# A nanobody at the surface of ArsD

Our target is ArsD, an arsenical resistance operon transcriptional repressor from Chloroflexota. Here is its sequence, which may cover just one domain: MNNNRSVRIFMMPQQSSCCGPAVGQTEEEIQSLKSTIEKETGCQVAVSNLFNGGDLTDYPQIVRILNSFGTGALPIIALDGGVVSMGTPTPEQAVLAIKEKINQT

And here is the 120-residue nanobody we start from: QVQLVESGGGLVQAGGSLRLSCAASGSILSIAIMGWYRQAPGKQREVVATSLFRGTPLYADSVKGRFTISRDNDKNTVDLQMNNLKPEDTADYYCRALVLLSPDKADWYWGQGTQVTVSS

The two are predicted to dock like this:
Amino acid sequence: MNNNRSVRIFMMPQQSSCCGPAVGQTEEEIQSLKSTIEKETGCQVAVSNLFNGGDLTDYPQIVRILNSFGTGALPIIALDGGVVSMGTPTPEQAVLAIKEKINQT
Amino acid sequence: QVQLVESGGGLVQAGGSLRLSCAASGSILSIAIMGWYRQAPGKQREVVATSLFRGTPLYADSVKGRFTISRDNDKNTVDLQMNNLKPEDTADYYCRALVLLSPDKADWYWGQGTQVTVSS
Repeated sequence: MNNNRSVRIFMMPQQSSCCGPAVGQTEEEIQSLKSTIEKETGCQVAVSNLFNGGDLTDYPQIVRILNSFGTGALPIIALDGGVVSMGTPTPEQAVLAIKEKINQT
Repeated sequence: QVQLVESGGGLVQAGGSLRLSCAASGSILSIAIMGWYRQAPGKQREVVATSLFRGTPLYADSVKGRFTISRDNDKNTVDLQMNNLKPEDTADYYCRALVLLSPDKADWYWGQGTQVTVSS
């Protein structure tokens, strides 16, 4: 049962702008990722919003990724603290990455 | 061992401008996030602007187009240029940073705050 496994999605919200390209992830995009992962893997899924100071102190690996790649690494998906996906996966790609990681020793 | 020190607050008339500055010092490997928060009397502290080490800054809707965050990664500083100030911008403004102290240790730090008062 995967309900004792913890998935965390690190993201920043997309900003509305009259004059520039959209940066970040829409609420709809993140909710689609979250609900699909919950449904297809049974994992508990939490979202850390980096705009309002999301919960990164337990995740120095994520902090190192952000220092190296910045917003280009987002969204970052971690299973039990280990990174399984960076960038913009489809929900299906995210599920596969999580399942593959669960099946490893 | 890590300190954030804000400066630049004060009293200004509505429509005026102020520039806040925050400097981080101490044992710092790198800083992933620097940002500004504010707290008006009787209100919850709210995020105003956030700057990742790389990437486009983020702003609260209430300040978009008026405030600009800028960051100098060589000096570990972050500034907030506040233009067209309104009385509702009156608050204590706090710098906050997520600091990588070592490859395996990160923590959040707050500054002590700087007061901004906008008179009508």

The site on the target has a helical part, with Val63, Arg64, Asn67 and Thr71, and loops carrying Met12, Gln15, Phe51, Leu56 and Thr57. The nanobody meets it mainly with its three binding loops, CDR1, CDR2 and CDR3. Numbering runs sequentially along each chain, with no antibody scheme.

All structures and binding effects here are model predictions, so experiments might tell a different story. Swaps are always in the binder, and we compare each variant with the parent sequence, meaning the best design so far.

## The polar contacts at Arg64, Gln15 and Asn67 of ArsD

As long as Asp104Glu is the only swap, the binder is predicted to track the parent sequence closely. In CDR3, Asp104 forms a salt bridge with target Arg64, while the longer glutamate only grazes that arginine and target Pro60. The bridge seems to be worth little, as is common when water competes for the charges. We keep aspartate.

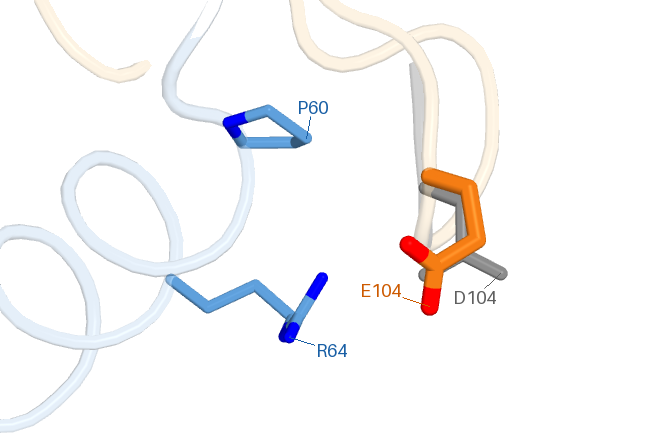
Asp104Glu is shown with the old side chain in gray, the new one in orange, and target Pro60 and Arg64 in blue. Each close-up shows one of several predicted models, with close polar atoms joined by dashes; only those that persist from model to model count as bonds in the text.

The variant with Phe53Tyr, Tyr59Pro and Asp104Ala is no different from the parent sequence in predicted binding. Either ring at CDR2 position 53 rests against target Asn67. Proline loses the backbone hydrogen bond to target Gln15 and alanine loses the salt bridge, while binder Leu52 and Ala60 pick up target Met12 and Phe51, respectively. Gains and losses may cancel, and nothing carries forward.

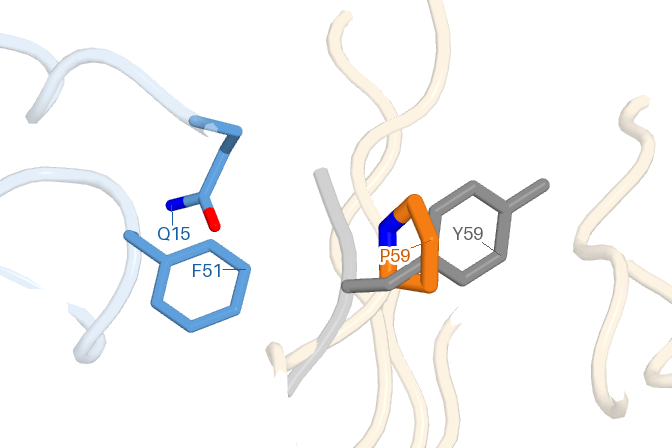
Tyr59Pro is shown beside target Gln15 and Phe51.

Our model estimates that Ser30Gln, in CDR1, leaves binding about the same. Glutamine keeps serine's hydrogen bond to target Asn67 and also leans against it. Elsewhere, binder Leu58 gains target Pro13, and binder Leu98 leaves target Val63. The parent sequence stands.

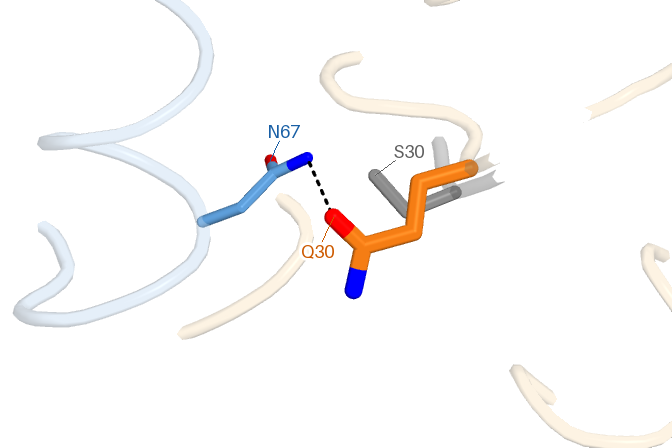
Ser30Gln is shown next to target Asn67.

## The nonpolar patches at Phe51 and Val63 of ArsD

For Ile33Gly, Phe53Val and Leu58Ile together, the predicted outcome is a large loss of affinity. In the parent sequence, Ile33 skims target Leu50 and Leu56, Phe53 meets target Asn67, and Leu58 lies against target Met12, Gln15 and Phe51. The variant cannot be placed reliably, so we have no new contacts to read. Lost bulk or altered branching could spoil the fit, but we cannot single out a swap, and we drop them all.

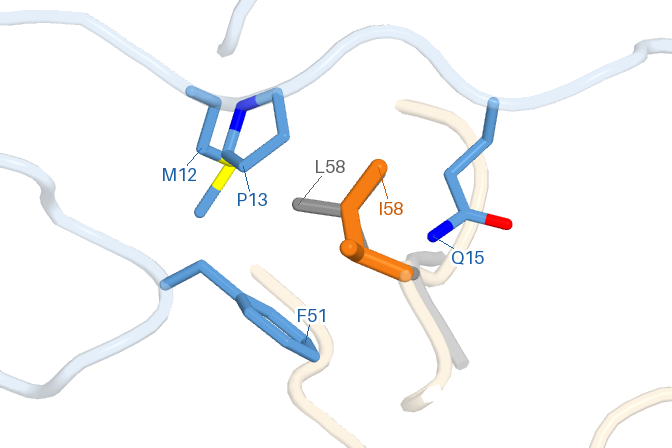
Leu58Ile is shown with target Met12, Pro13, Gln15 and Phe51.

With Leu100Met included, the binder is expected to outbind the parent sequence. This CDR3 leucine touches target Val63 and Arg64, whereas methionine here holds only Val63. The contacts don't explain the gain, though a flexible, unbranched chain may settle more comfortably against the helix. Met100 joins the parent sequence.

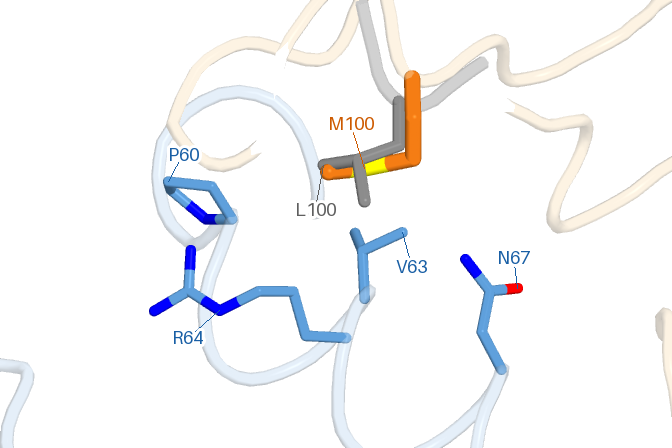
Leu100Met is shown with target Pro60, Val63, Arg64 and Asn67.

The variant combining Ser30Gln, Leu52Gln, Phe53Met and Tyr59Arg is predicted to be a far weaker binder than the parent sequence. Beforehand, binder Ser30 and Phe53 engage target Asn67, Leu52 sits against target Thr71, and Tyr59 brushes target Gln15 and Phe51. Afterward, the model finds no trustworthy arrangement. Since Ser30Gln alone makes little difference, suspicion falls on the CDR2 swaps. We keep none of the four.

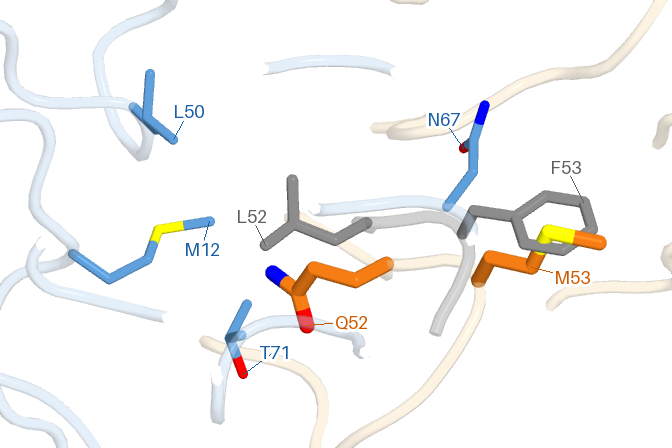
Leu52Gln and Phe53Met are shown with target Met12, Leu50, Asn67 and Thr71.

Our model estimates that Thr50Ile, Leu52Asn, Arg54His and Leu58Gln, all in CDR2, together diminish binding. Isoleucine gives up threonine's packing on target Phe51 and its hydrogen bond to that residue's backbone. Asparagine loses leucine's contact with target Thr71. His54 trades packing on target Asn67 for a hydrogen bond to its backbone, and Gln58 keeps leucine's partners, though a polar amide may suit them less well. New contacts with target Asn52 apparently don't compensate, so the parent sequence stays.

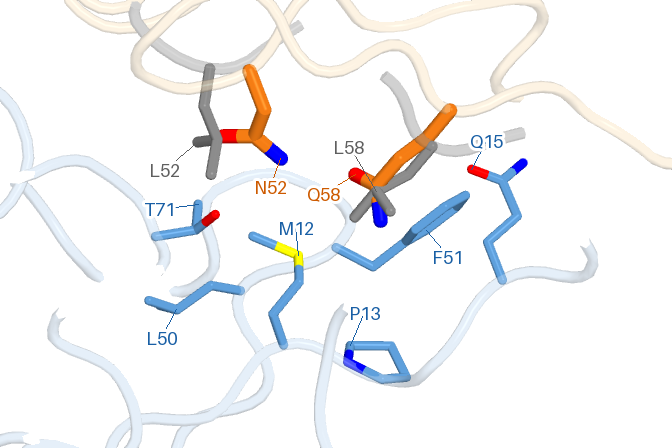
Leu58Gln and Leu52Asn are shown with target Met12, Gln15, Leu50, Phe51 and Thr71.

## Around Thr57, Asn67 and Thr71 of ArsD

For Ser30Arg, Gly55Asp and Ala106Val, the predicted outcome is a gain of affinity. In CDR3, alanine hardly reaches target Thr57 and Val63, and the larger valine nestles against both. Arg30 packs against target Asn67 where serine makes a hydrogen bond, and Asp55 has no steady partner in this structure. Binder Thr50 loses its hydrogen bond, and binder Trp108 leaves target Thr57. Better filling by valine is a plausible cause, but no variant isolates it. All three swaps carry forward.

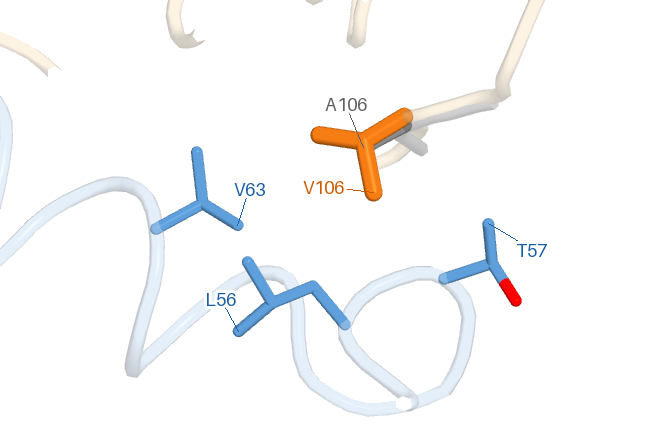
Ala106Val is shown with target Leu56, Thr57 and Val63.

As long as Arg30Ile, Arg54Gly, Val106Pro and Asp107Arg come together, the binder is expected to match the parent sequence. Ile30 still meets target Asn67, and Pro106 keeps valine's partners while adding target Pro60. Glycine gives up Arg54's hydrogen bond to the backbone of target Ser68 and its contact with target Gly70. Binder position 107 only grazes target Thr57 either way. We leave this set behind.

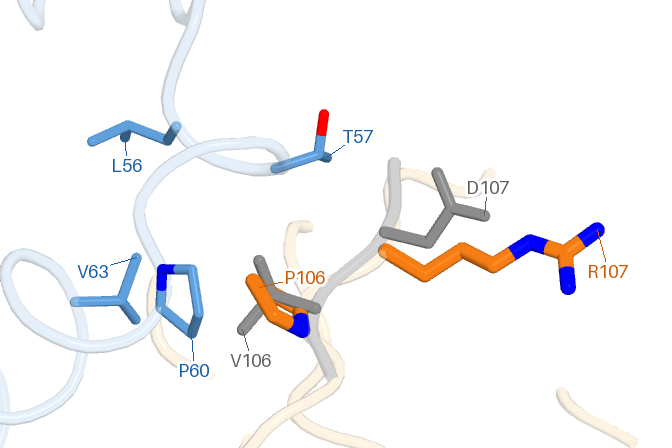
Val106Pro and Asp107Arg are shown with target Leu56, Thr57, Pro60 and Val63.

The variant with Ala32Ser, Arg54Gly, Pro57Leu and Asp107Arg is a stronger predicted binder than the parent sequence. In CDR1, serine's hydroxyl makes a hydrogen bond to target Asn67 that alanine's methyl cannot. Gly54 again sheds arginine's contacts, and binder positions 57 and 107 stay at the fringe. Binder Phe53 gains target Thr71 and Leu98 gains target Val63, while Leu58 loses target Met12.

The previous variant shares Arg54Gly and Asp107Arg, which points toward the new hydrogen bond, or a CDR2 that resettles without its proline. That remains an inference, and we adopt all four swaps.

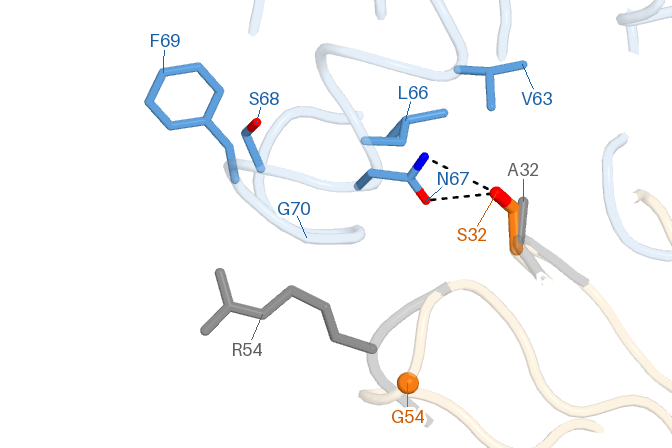
Arg54Gly and Ala32Ser are shown with target Val63 and the stretch from Leu66 to Gly70.

## CDR2 and the neighboring CDR3 surface

Our model estimates that Ile33Met, Leu58Met and Asp104Asn leave binding essentially unchanged. Position 33 stays marginal, and Met58 keeps target Pro13, Gln15 and Phe51 while adding Met12. Asn104 replaces the salt bridge to target Arg64 with a hydrogen bond, again suggesting that the charge is optional. Binder Leu52 and Leu98 lose some packing, and we stay with the parent sequence.

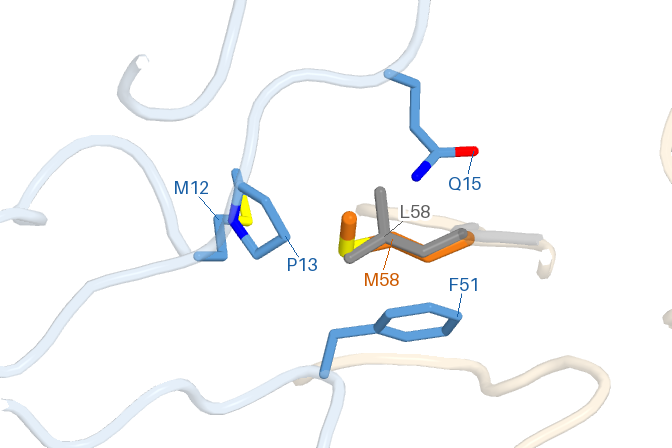
Leu58Met is shown with target Met12, Pro13, Gln15 and Phe51.

For Thr56Asp, Leu58Val, Pro103Asn and Arg107Trp, the prediction is a steep loss of affinity. Asp56 still hydrogen-bonds to target Thr71 but loses target Met12, and the shorter Val58 no longer reaches target Pro13. Asn103 preserves the backbone hydrogen bond to target Arg64, and Trp107 settles against target Thr57. Meanwhile, framework Val47 leaves target Phe51, and binder Phe53 leaves target Val63 and Thr71. Poorer nonpolar packing around CDR2 may be the cost, and we discard the set.

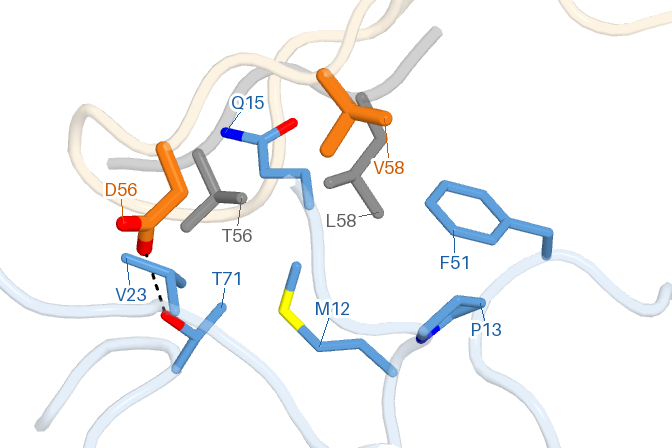
Leu58Val and Thr56Asp are shown with target Met12, Pro13, Gln15, Val23, Phe51 and Thr71.

With Phe53His, Asp55Thr, Thr56Glu and Leu98Ser included, the binder is expected to fall far below the parent sequence. In that parent, Phe53 spreads across target Val63, Leu66, Asn67 and Thr71, and Asp55 now lies against target Gly70 and hydrogen-bonds to target Thr71. Histidine merely brushes target Asn67, and Thr55 has no lasting contact. Ser98 loses leucine's hold on target Leu56 and Val63, although Glu56 keeps threonine's partners. Binder Ser32 also loses its hydrogen bond. These losses probably outweigh new contacts along the target's Phe51 loop, and nothing is retained.

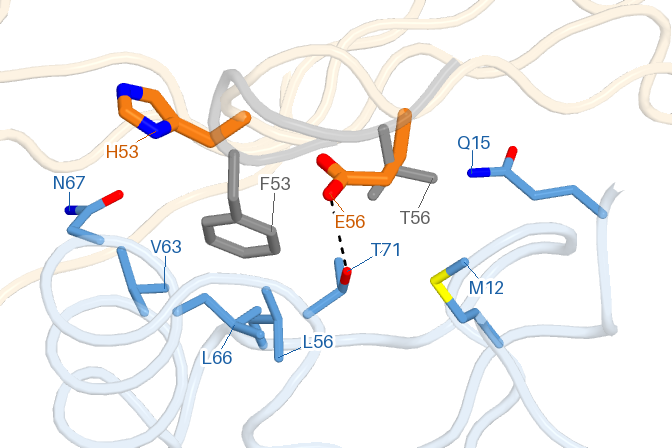
Phe53His and Thr56Glu are shown with target residues including Met12, Val63, Leu66, Asn67 and Thr71.

The Leu98Phe variant is a weaker predicted binder than the parent sequence. The ring keeps leucine's partners, target Leu56 and Val63, and adds target Thr57. Binder Phe53 gains target Leu56, while binder Trp108 loses target Gly53. So touching more of the target need not help, perhaps because the ring crowds its neighbors. Leucine stays.

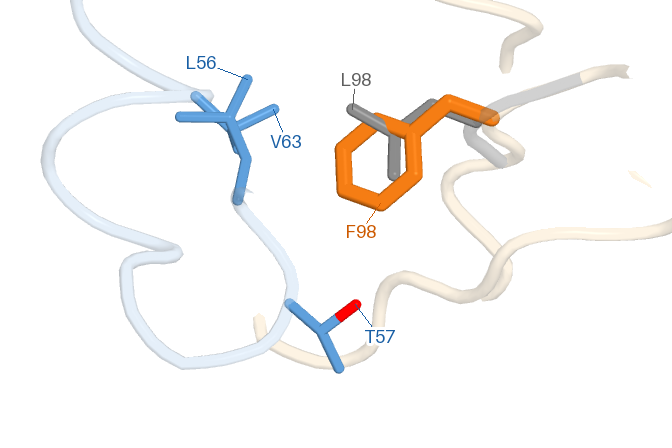
Leu98Phe is shown with target Leu56, Thr57 and Val63.

## CDR1 and its fellow binding loops

Our model estimates that Arg30Ser, Ile31Val and Val106Pro make little difference to binding. Serine gives up arginine's packing on target Asn67 and its hydrogen bond to that backbone. Position 31 has no steady contact either way. Proline extends valine's contact with target Val63 to target Thr57 and Pro60. These effects may be small or may offset each other, and the parent sequence is unchanged.

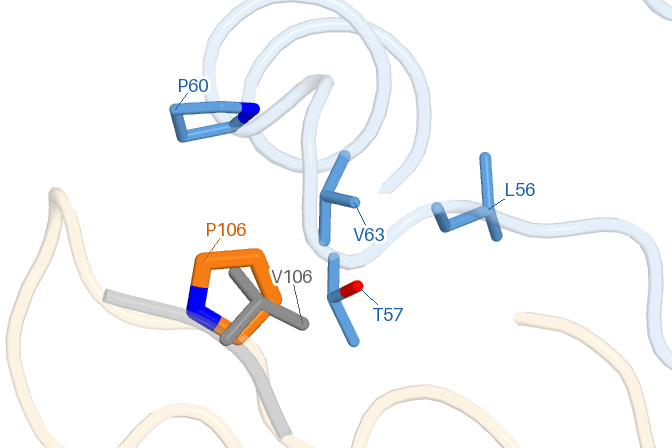
Val106Pro is shown with target Leu56, Thr57, Pro60 and Val63.

For Arg30Ile, Ile31Val and Lys105Arg, the predicted outcome is about the same affinity. Ile30 loses the hydrogen bond but still rests on target Asn67. Val31 finds no steady partner, and either basic residue at 105 just skims target Pro60. These positions look tolerant, and we carry none of the swaps forward.

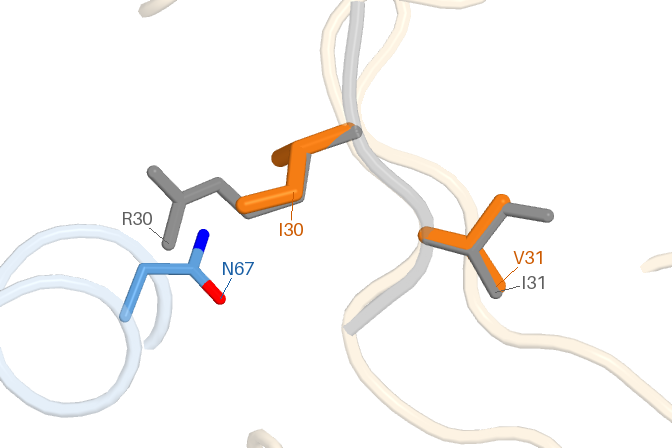
Arg30Ile and Ile31Val are shown with target Asn67.

As long as it carries Ser32Met, Asp55Tyr and Leu58Trp, the binder is predicted to underperform the parent sequence by a wide margin. Met32 touches target Val63 and Asn67 but loses serine's hydrogen bond. Tyr55 loses aspartate's whole grip on target Gly70 and Thr71. Trp58 covers target Met12, Gln15 and Phe51 and hydrogen-bonds to the backbone of target Pro13. Other contacts shift too, with gains at target Leu50 and Phe51, and binder Met100 leaving target Val63. Bulk seems a poor substitute for the lost polar contacts, though the swaps cannot be separated. We set them aside.

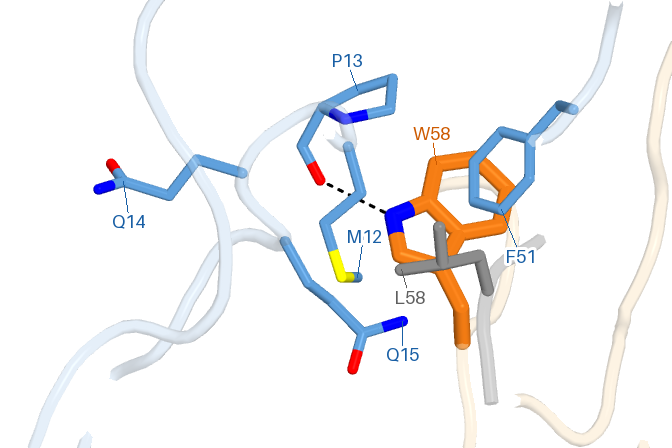
Leu58Trp is shown with target Met12, Pro13, Gln14, Gln15 and Phe51.

## The whole interface

The best design carries Ser30Arg, Ala32Ser, Arg54Gly, Gly55Asp, Pro57Leu, Leu100Met, Ala106Val and Asp107Arg. It is predicted to bind far better than our starting nanobody, and its interface is modelled with confidence.

Here is its sequence: QVQLVESGGGLVQAGGSLRLSCAASGSILRISIMGWYRQAPGKQREVVATSLFGDTLLYADSVKGRFTISRDNDKNTVDLQMNNLKPEDTADYYCRALVMLSPDKVRWYWGQGTQVTVSS

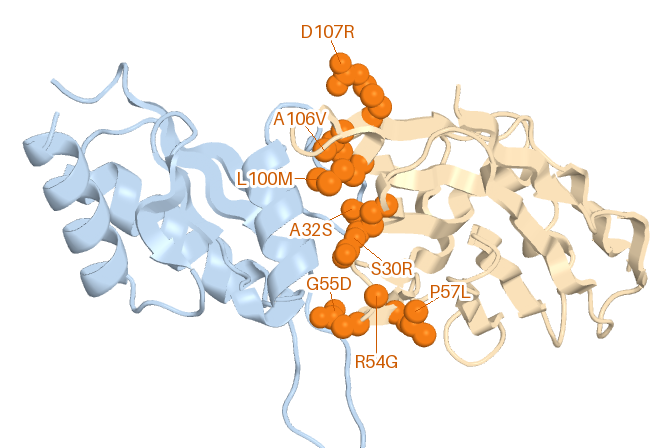
The final complex is shown with the target in pale blue, the binder in pale orange, and side chains that differ from the start as orange spheres.

So what does ArsD want from a binder? Around target Val63 and Leu56, the predictions favor nonpolar side chains that fit without crowding. Single swaps support methionine over leucine at binder position 100 and leucine over phenylalanine at 98. The other preferences rest on grouped swaps and are less certain, including valine or proline at 106.

In CDR2, the predictions favor phenylalanine at 53 against the target helix, with tyrosine tolerated in an early variant. They favor leucine at 52, by target Met12 and Leu50, and leucine or methionine at 58, which joins binder Val47 and Thr50 around target Phe51. Small polar side chains complete the interface, with binder Ser32 bonding to target Asn67, and binder Asp55 and Thr56 to target Thr71. Binder positions 30 and 104 accept several kinds of residue, even though the best design makes polar contacts at both.

The swaps to avoid, going by the variants with weaker predicted binding, are polar residues at binder position 52, valine, methionine or histidine at 53, acids at 56, and beta-branched, polar or very large residues at 58. The predictions also favor keeping the hydrogen-bonding side chains at 32 and 55 over adding bulk there, and leaving Leu98 as it is.